# Mutating a nanobody against an IraD/Gp25-like protein

The starting design was a 118-residue nanobody, set against the strands and a neighboring helix of an IraD/Gp25-like domain-containing protein from Comamonadaceae.

Target sequence: MMNVKTGRRLDYSAHISQSITDILTTPIGSRLMRRGYGSFIPQLIDQPMTDANILRLQAATAQAIMKHEPRTRLTRAALAFDASGRAVMQIERKDRGQASTRRQNISIQPGAGT

Starting nanobody: QVQLVETGGGLVQPGGSLKLSCAASGSISRFYQMGWYRQAPGKQRELVATMIKYGSPLSEDSVKGRFTISRDNAKNTVYLQMNSLKPEDTAVYYCNAVSHRSYSDHYWGQGTQVTVSS

Folding the sequences together gives this model.
Amino acid sequence: MMNVKTGRRLDYSAHISQSITDILTTPIGSRLMRRGYGSFIPQLIDQPMTDANILRLQAATAQAIMKHEPRTRLTRAALAFDASGRAVMQIERKDRGQASTRRQNISIQPGAGT
Amino acid sequence: QVQLVETGGGLVQPGGSLKLSCAASGSISRFYQMGWYRQAPGKQRELVATMIKYGSPLSEDSVKGRFTISRDNAKNTVYLQMNSLKPEDTAVYYCNAVSHRSYSDHYWGQGTQVTVSS
Repeated sequence: MMNVKTGRRLDYSAHISQSITDILTTPIGSRLMRRGYGSFIPQLIDQPMTDANILRLQAATAQAIMKHEPRTRLTRAALAFDASGRAVMQIERKDRGQASTRRQNISIQPGAGT
Repeated sequence: QVQLVETGGGLVQPGGSLKLSCAASGSISRFYQMGWYRQAPGKQRELVATMIKYGSPLSEDSVKGRFTISRDNAKNTVYLQMNSLKPEDTAVYYCNAVSHRSYSDHYWGQGTQVTVSS
């Protein structure tokens, strides 16, 4: 199926963003047809939020994106806390075929994805 | 108990510069995250720039290239250097901090007014 529109570049970037959100919020082993798909983020976010766990969350983000989303390369990941105190993974990435980096924020709280 | 006090706000012409200071009552090295938010009349408070213990400082896209967050640990102070100011930057600017003991708790200053007008 071919889809050629003026907004094609937004569609490409938006699909990568949706994929990254899905990867990070999907527990490994939870997909019947792709049991290796996902990340350790859902497991790690349930643990006490120590400095060590923050670094583990950032590493898990990099590993999962590198494994499951070949259209982009992660250039930065930092765990931040928004004004409501919710954990947000801030990333920068460079999508294939794009000249500039793109930023994305992903909510990773337990029960995130709503 | 943490107290944050912002200074350096004022009235400035478009294209001008200001440097905001946020002095903390304790060591800022104890904070996981510090940042600046702003709130214009009739708008929601928005993030402007952050400094995170395990990440590089970031300025949000609306001010990227014009605003820079920095710190001086000896003075327990975080700064926001604001260049190329525009009328749209008019707002109350708030300092914010997150301690490494409770990542869900934010500490807020009282705010400092920045007005950009010809």

Numbering is sequential along each chain, not by an antibody scheme. All structures and mutation effects here were computed, and none were measured by experiment.

The binder's Y32 (CDR1) and Y103 (CDR3) lay against target I54 and F81, while Y32 and Q33 hydrogen-bonded to the strand backbone at target L79 and F81. In CDR2, K53 and Y54 met target D51 on the helix. The binder's Y37, H106 and W108 gathered around target A83, and its L58, S59, D61 and K64 surrounded target R103.

## Variant 1: H106W

H106, in CDR3, hydrogen-bonded to the backbone of target D82 and leaned on A83. Owing to H106W, the predicted complex weakened sharply. The variant could not be placed reliably, perhaps because tryptophan was too bulky for a spot so close to the target's backbone.

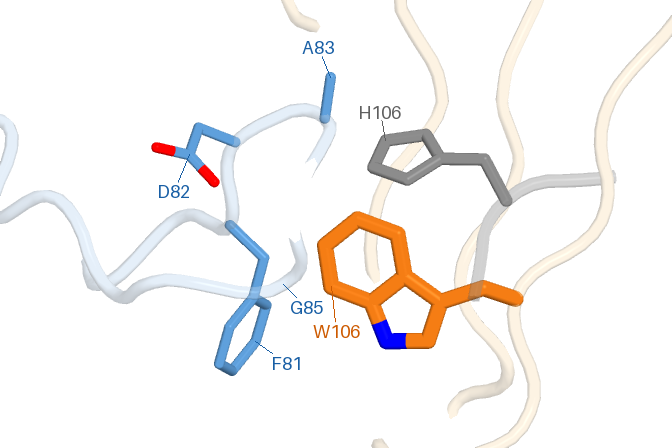
H106W near target F81, D82 and A83, with the old side chain gray, the new one orange and target residues blue. In every panel, a dashed line is a polar contact in that particular model; the text goes by what most predictions agree on, which may be fewer bonds.

## Variant 2: Y32N

Y32 rested its ring on target I54 and F81 and hydrogen-bonded to the L79 backbone. The Y32N variant's predicted grip was looser than before, and its position was uncertain. Asparagine can hydrogen-bond, but it was probably too short and polar to cover those hydrophobic side chains.

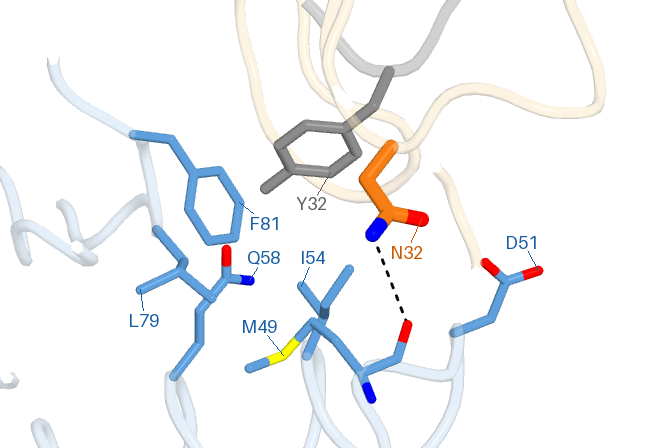
Y32N among target I54, L79 and F81.

## Variant 3: Y32I

Isoleucine was next to replace the tyrosine lying on target I54 and F81. What Y32I produced was weaker predicted binding, with no dependable pose. Hydrophobicity alone apparently did not suffice, since isoleucine has neither tyrosine's reach nor a group to bond with the target's L79 backbone.

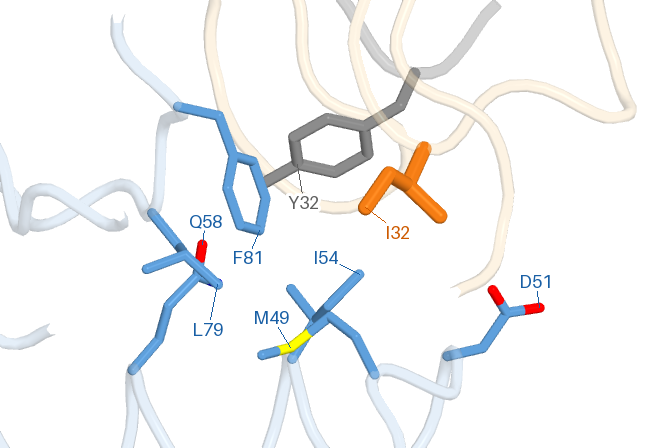
Y32I with target I54, L79 and F81.

## Variant 4: H106N

The histidine bonded to the backbone of target D82 became asparagine. H106N was likely a wash. N106 bonded to the backbone of target A83 instead, and the binder's V98 picked up contact with target F81. A compact polar side chain seemed able to trade one backbone partner for another.

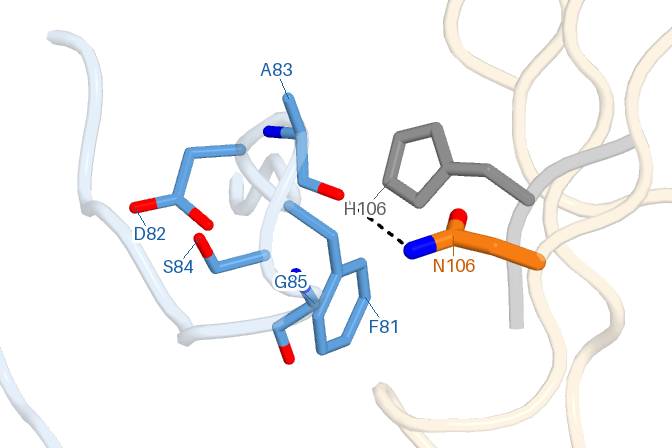
H106N beside target D82 and A83.

## Variant 5: Y32R+S56Y

This pair replaced the tyrosine on target I54 and F81 along with S56, a CDR2 residue that only grazed target R76. When Y32R+S56Y was introduced into the best design so far, predicted binding declined steeply, and no convincing pose emerged. Putting a charge on the hydrophobic patch was a plausible cause, though S56Y may have contributed.

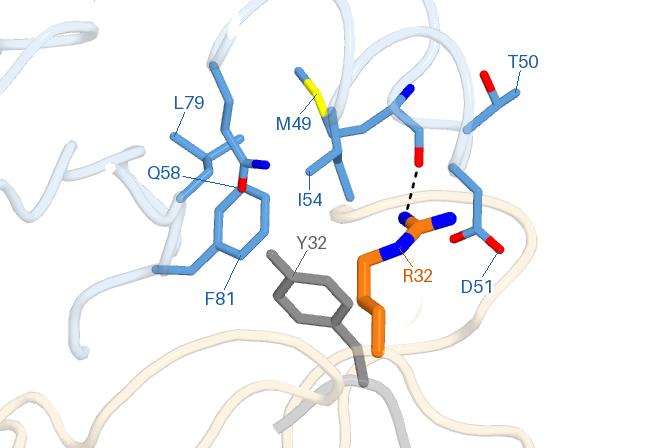
Y32R near target D51, I54, L79 and F81.

## Variant 6: Y54V+L58I

In CDR2, Y54 hydrogen-bonded to target D51 and lay against D51 and L55, while L58 rested on target R103. With Y54V+L58I, the modelled complex stayed about as stable as before. V54 made no consistent contact, and I58 sat against target R76 and Q90. Either the tyrosine's contacts were dispensable or the isoleucine made up for them.

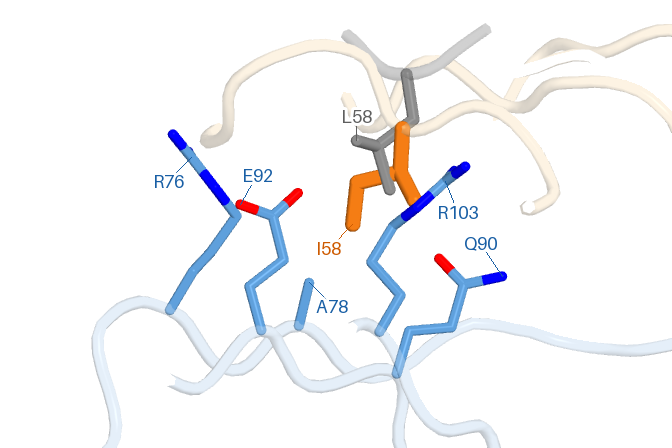
L58I among target R76, Q90 and R103.

## Variant 7: Y32E

Glutamate replaced the tyrosine that covered target I54 and F81 and bonded to the L79 backbone. The Y32E variant's predicted grip was far looser, and its placement was unreliable. A carboxylate is costly to bury against hydrophobic residues, and nearby target D51 may also have repelled it.

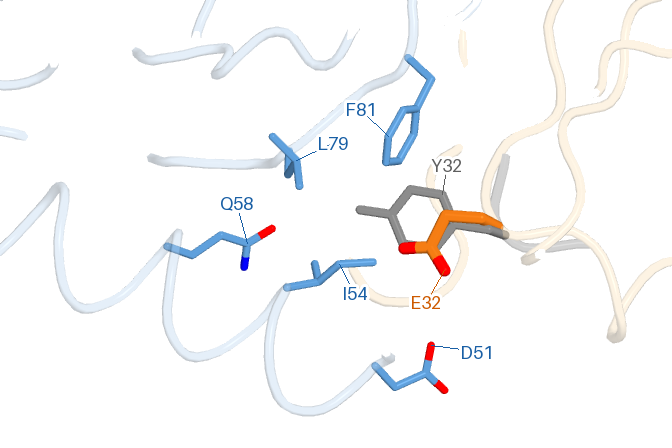
Y32E, laid onto the earlier design's pose, with target D51, I54 and F81.

## Variant 8: Y32W

Here the ring on target I54 and F81 became a larger aromatic. Y32W produced weaker predicted binding, without a well-defined pose. Tryptophan is wider than tyrosine and carries its hydrogen-bond donor elsewhere, so it may have been unable to cover the patch and reach the target's L79 backbone together.

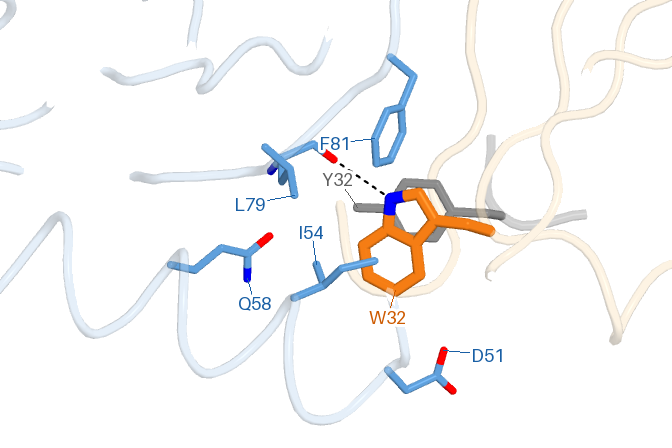
Y32W next to target I54, L79 and F81.

## Variant 9: P57Y+L58N

In CDR2, P57 only brushed target R76, and L58 leaned on target R103. P57Y+L58N was likely neutral. Y57 found no steady partner, and N58 just skimmed target Q90, R103 and N105. Giving up the leucine's packing at little apparent cost suggested a forgiving part of the interface.

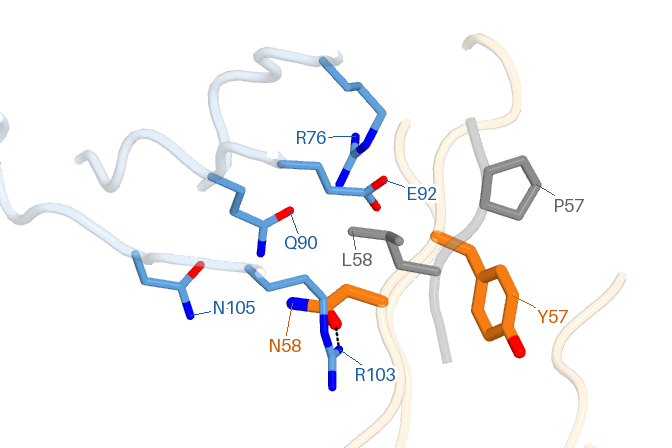
P57Y+L58N near target R76, Q90, R103 and N105.

## Variant 10: Y54D+Y103M

Both tyrosines hydrogen-bonded to target D51. Y54 also touched target L55, and Y103 covered target M49, I54 and F81. When Y54D+Y103M went into the best design so far, predicted binding declined and the pose became doubtful. An aspartate facing target D51 could have been repelled, but its effect could not be separated from the loss of the ring at binder position 103.

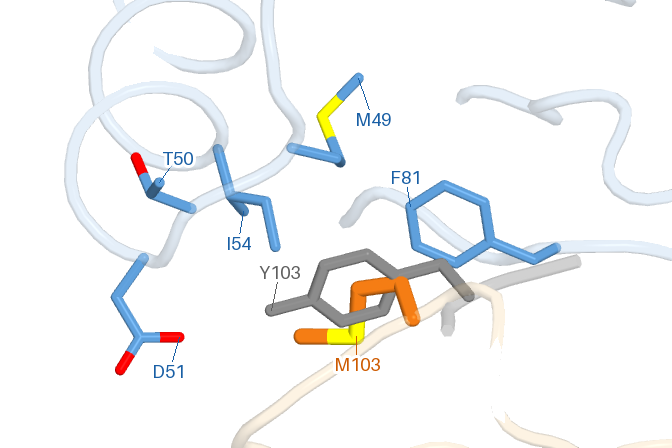
Y103M among target M49, D51, I54 and F81.

## Variant 11: L58K

The leucine resting on target R103 became lysine. With L58K, the predicted complex held about as well as before. K58 still lay along target R103 and added a hydrogen bond to N105, but it brought a positive charge close to the arginine. The bond and the repulsion may have cancelled.

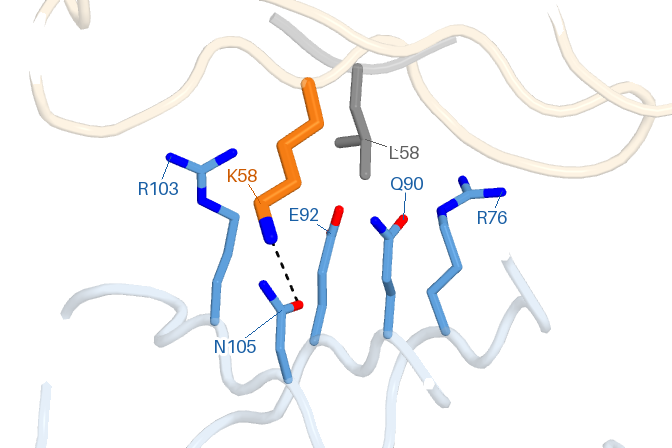
L58K beside target R103 and N105.

## Variant 12: H106Q

Glutamine replaced the histidine that touched target A83 and bonded to the D82 backbone. The H106Q variant's predicted grip was tighter than before, making it the best design so far, and the mutation was carried forward.

Q106 kept the bond to the target's D82 backbone. Elsewhere, the binder's T50 gained a hydrogen bond to target Q90, and its E60 gained one to target N105. A flexible amide, longer than asparagine and slimmer than tryptophan, may have held the loop while letting the nanobody settle better along the strands.

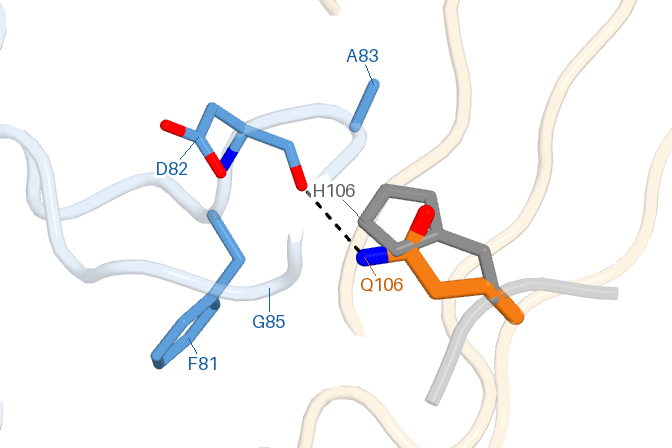
H106Q with target F81, D82 and A83.

## Variant 13: Y32L

In the H106Q design, Y32 still touched target I54 and F81 and bonded to the L79 backbone. What Y32L produced was weaker predicted binding.

L32 kept the hydrophobic contacts but could not make the backbone bond. The binder's H100 gained a hydrogen bond to target D51, while its T50, L58 and E60 lost their contacts with target Q90, R103 and N105, respectively. This suggested that tyrosine's hydroxyl helped align the wider interface.

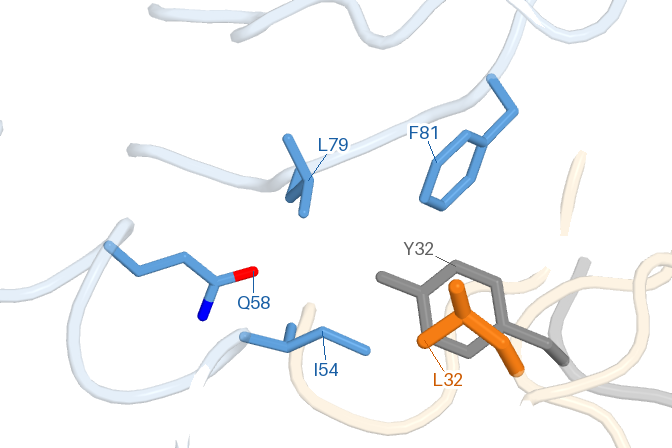
L32 and the tyrosine it replaced in Y32L, beside target I54, L79 and F81.

## Variant 14: Q33F+L58N

Q33, in CDR1, touched target A80 and hydrogen-bonded to the F81 backbone. L58 by now lay against target R76, Q90, E92 and R103. Q33F+L58N was likely a major setback, and no credible pose was found. Since L58N had been tolerated earlier, suspicion fell on the bulky phenylalanine, which cannot make glutamine's hydrogen bond. However, that earlier variant had a different background and partner mutation.

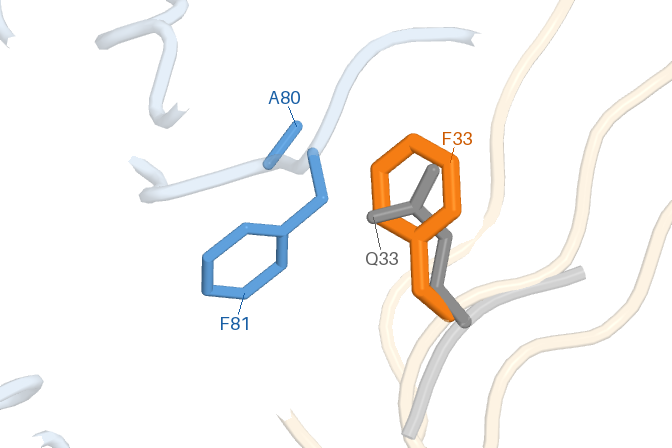
Q33F, laid onto the earlier design's pose, with target A80 and F81.

## Variant 15: K53T+Y54D

In CDR2, K53 formed a salt bridge with target D51, while Y54 bonded to the same aspartate and touched target L55. When K53T+Y54D was introduced, predicted binding fell sharply and the variant had no clear placement. Together the mutations removed a positive charge and added a negative one beside target D51, which probably turned attraction into repulsion.

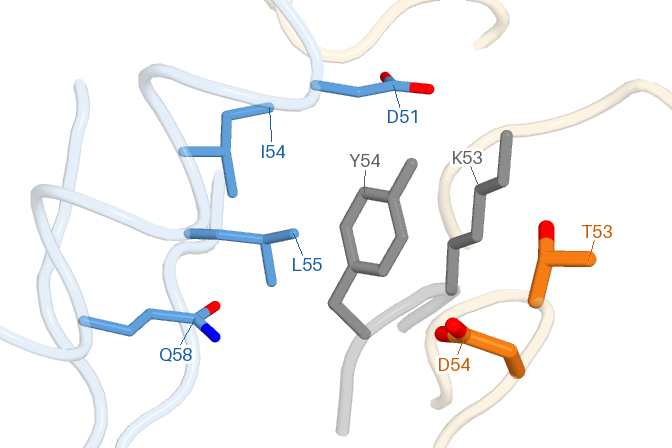
K53T+Y54D, laid onto the earlier design's pose, near target D51, I54 and L55.

## Variant 16: Y32N+L58G

This pair removed the tyrosine on target I54 and F81 and the leucine spanning target R76, Q90, E92 and R103. Owing to Y32N+L58G, the modelled complex weakened greatly, leaving its geometry uncertain. Y32N alone had already hurt the starting design, and glycine may have added to the damage by removing packing and loosening CDR2.

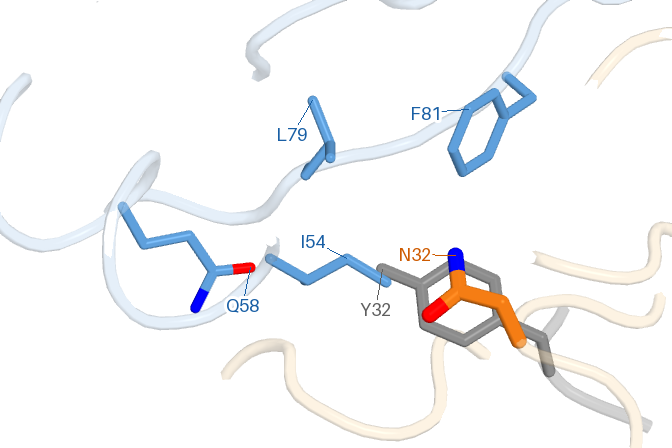
Y32N with target I54, Q58, L79 and F81.

## Variant 17: Y103H

In the best design so far, Y103 made only a glancing contact with target G85. The Y103H variant's predicted grip was no tighter or looser than before. H103 settled on target M49 and F81, and the backbone of binder Y54 bonded to target Q58, but binder Y37 lost a hydrogen bond to the target's A83 backbone. The gains and the loss may have balanced.

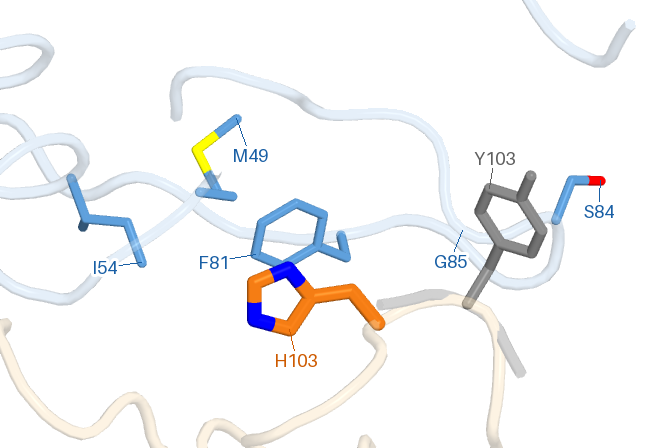
Y103H near target M49, F81 and G85.

## Variant 18: I52T+Y54F

In CDR2, I52 sat on target A80, while Y54 hydrogen-bonded to target D51 and touched D51 and L55. What I52T+Y54F produced was much tighter predicted binding. It became the best design so far, and both mutations were carried forward alongside H106Q.

T52 stayed on target A80. F54 gave up the hydrogen bond but added target I54 to its contacts with D51 and L55. Farther away, binder T50 packed against target Q90, E60 formed a salt bridge with target R103, and D61 bonded to that arginine's backbone. Binder K64 no longer held its charge near target R103, and Y37 left target A83.

Dropping the hydroxyl may have let the ring sit more snugly on the helix, and the smaller threonine may have allowed the loop to shift. Neither mutation was tested alone, so the credit belonged to the pair.

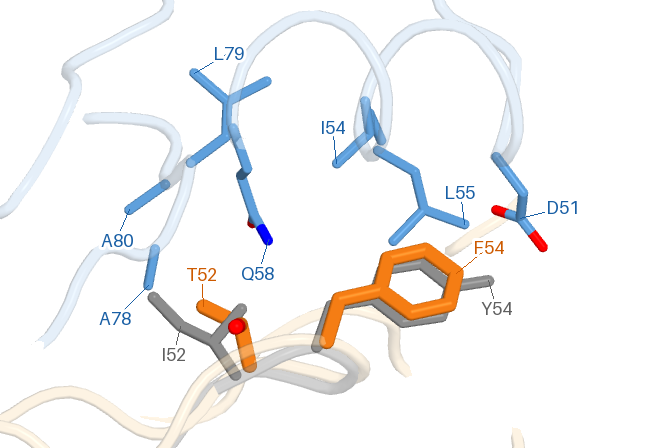
I52T+Y54F with target D51, I54, L55 and A80.

## Variant 19: S56K

S56 had only a faint contact with target R76. S56K was likely a wash. K56 also just grazed the arginine, so its charge probably stayed in solvent, where it mattered little.

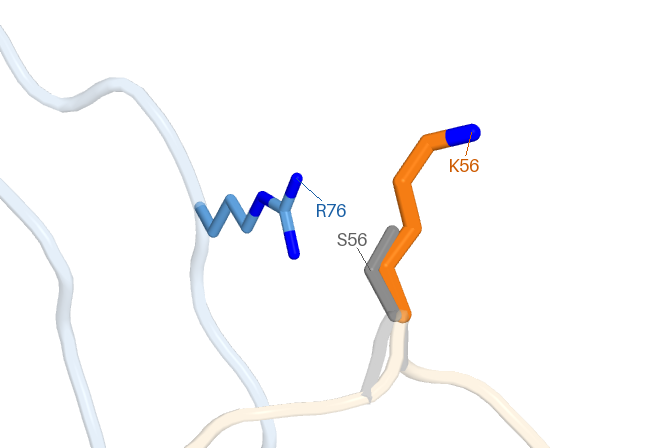
S56K beside target R76.

## The final design and what the target wants

The best design overall was I52T+Y54F+H106Q. It was predicted to bind far better than the start, although its modelled interface was only moderately certain.

Final nanobody: QVQLVETGGGLVQPGGSLKLSCAASGSISRFYQMGWYRQAPGKQRELVATMTKFGSPLSEDSVKGRFTISRDNAKNTVYLQMNSLKPEDTAVYYCNAVSHRSYSDQYWGQGTQVTVSS

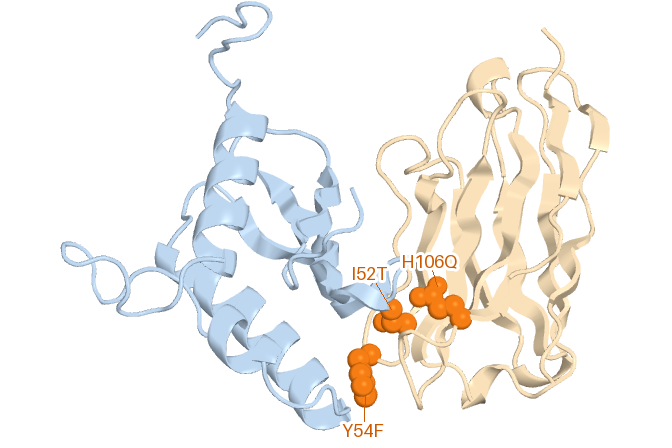
The final complex, with the target pale blue, the binder pale orange and side chains that differ from the start as orange spheres.

The predictions most clearly favored tyrosine at binder position 32, where it covered target I54 and F81 and bonded to the L79 backbone. Every replacement tried fared worse, whether polar, charged, aliphatic or a larger aromatic. They also favored a slim polar side chain at 106 to reach the target's D82 backbone. Glutamine did best there, asparagine matched histidine, and tryptophan was the one to avoid. Keeping Q33 on the target's F81 backbone looked prudent, though the evidence came from a double mutant.

At the target's helix, the predictions favored keeping K53 opposite D51 and using T52 together with F54, whose ring lay on target I54 and L55. Both variants with aspartate at binder position 54 lost ground, which argued against negative charge there.

Around target Q90, R103 and N105, the favored design used polar and acidic partners, namely binder T50, E60 and D61, none of which was mutated. Binder positions 56 to 58 tolerated several substitutions and 103 accepted histidine, but none of those variants brought a predicted gain.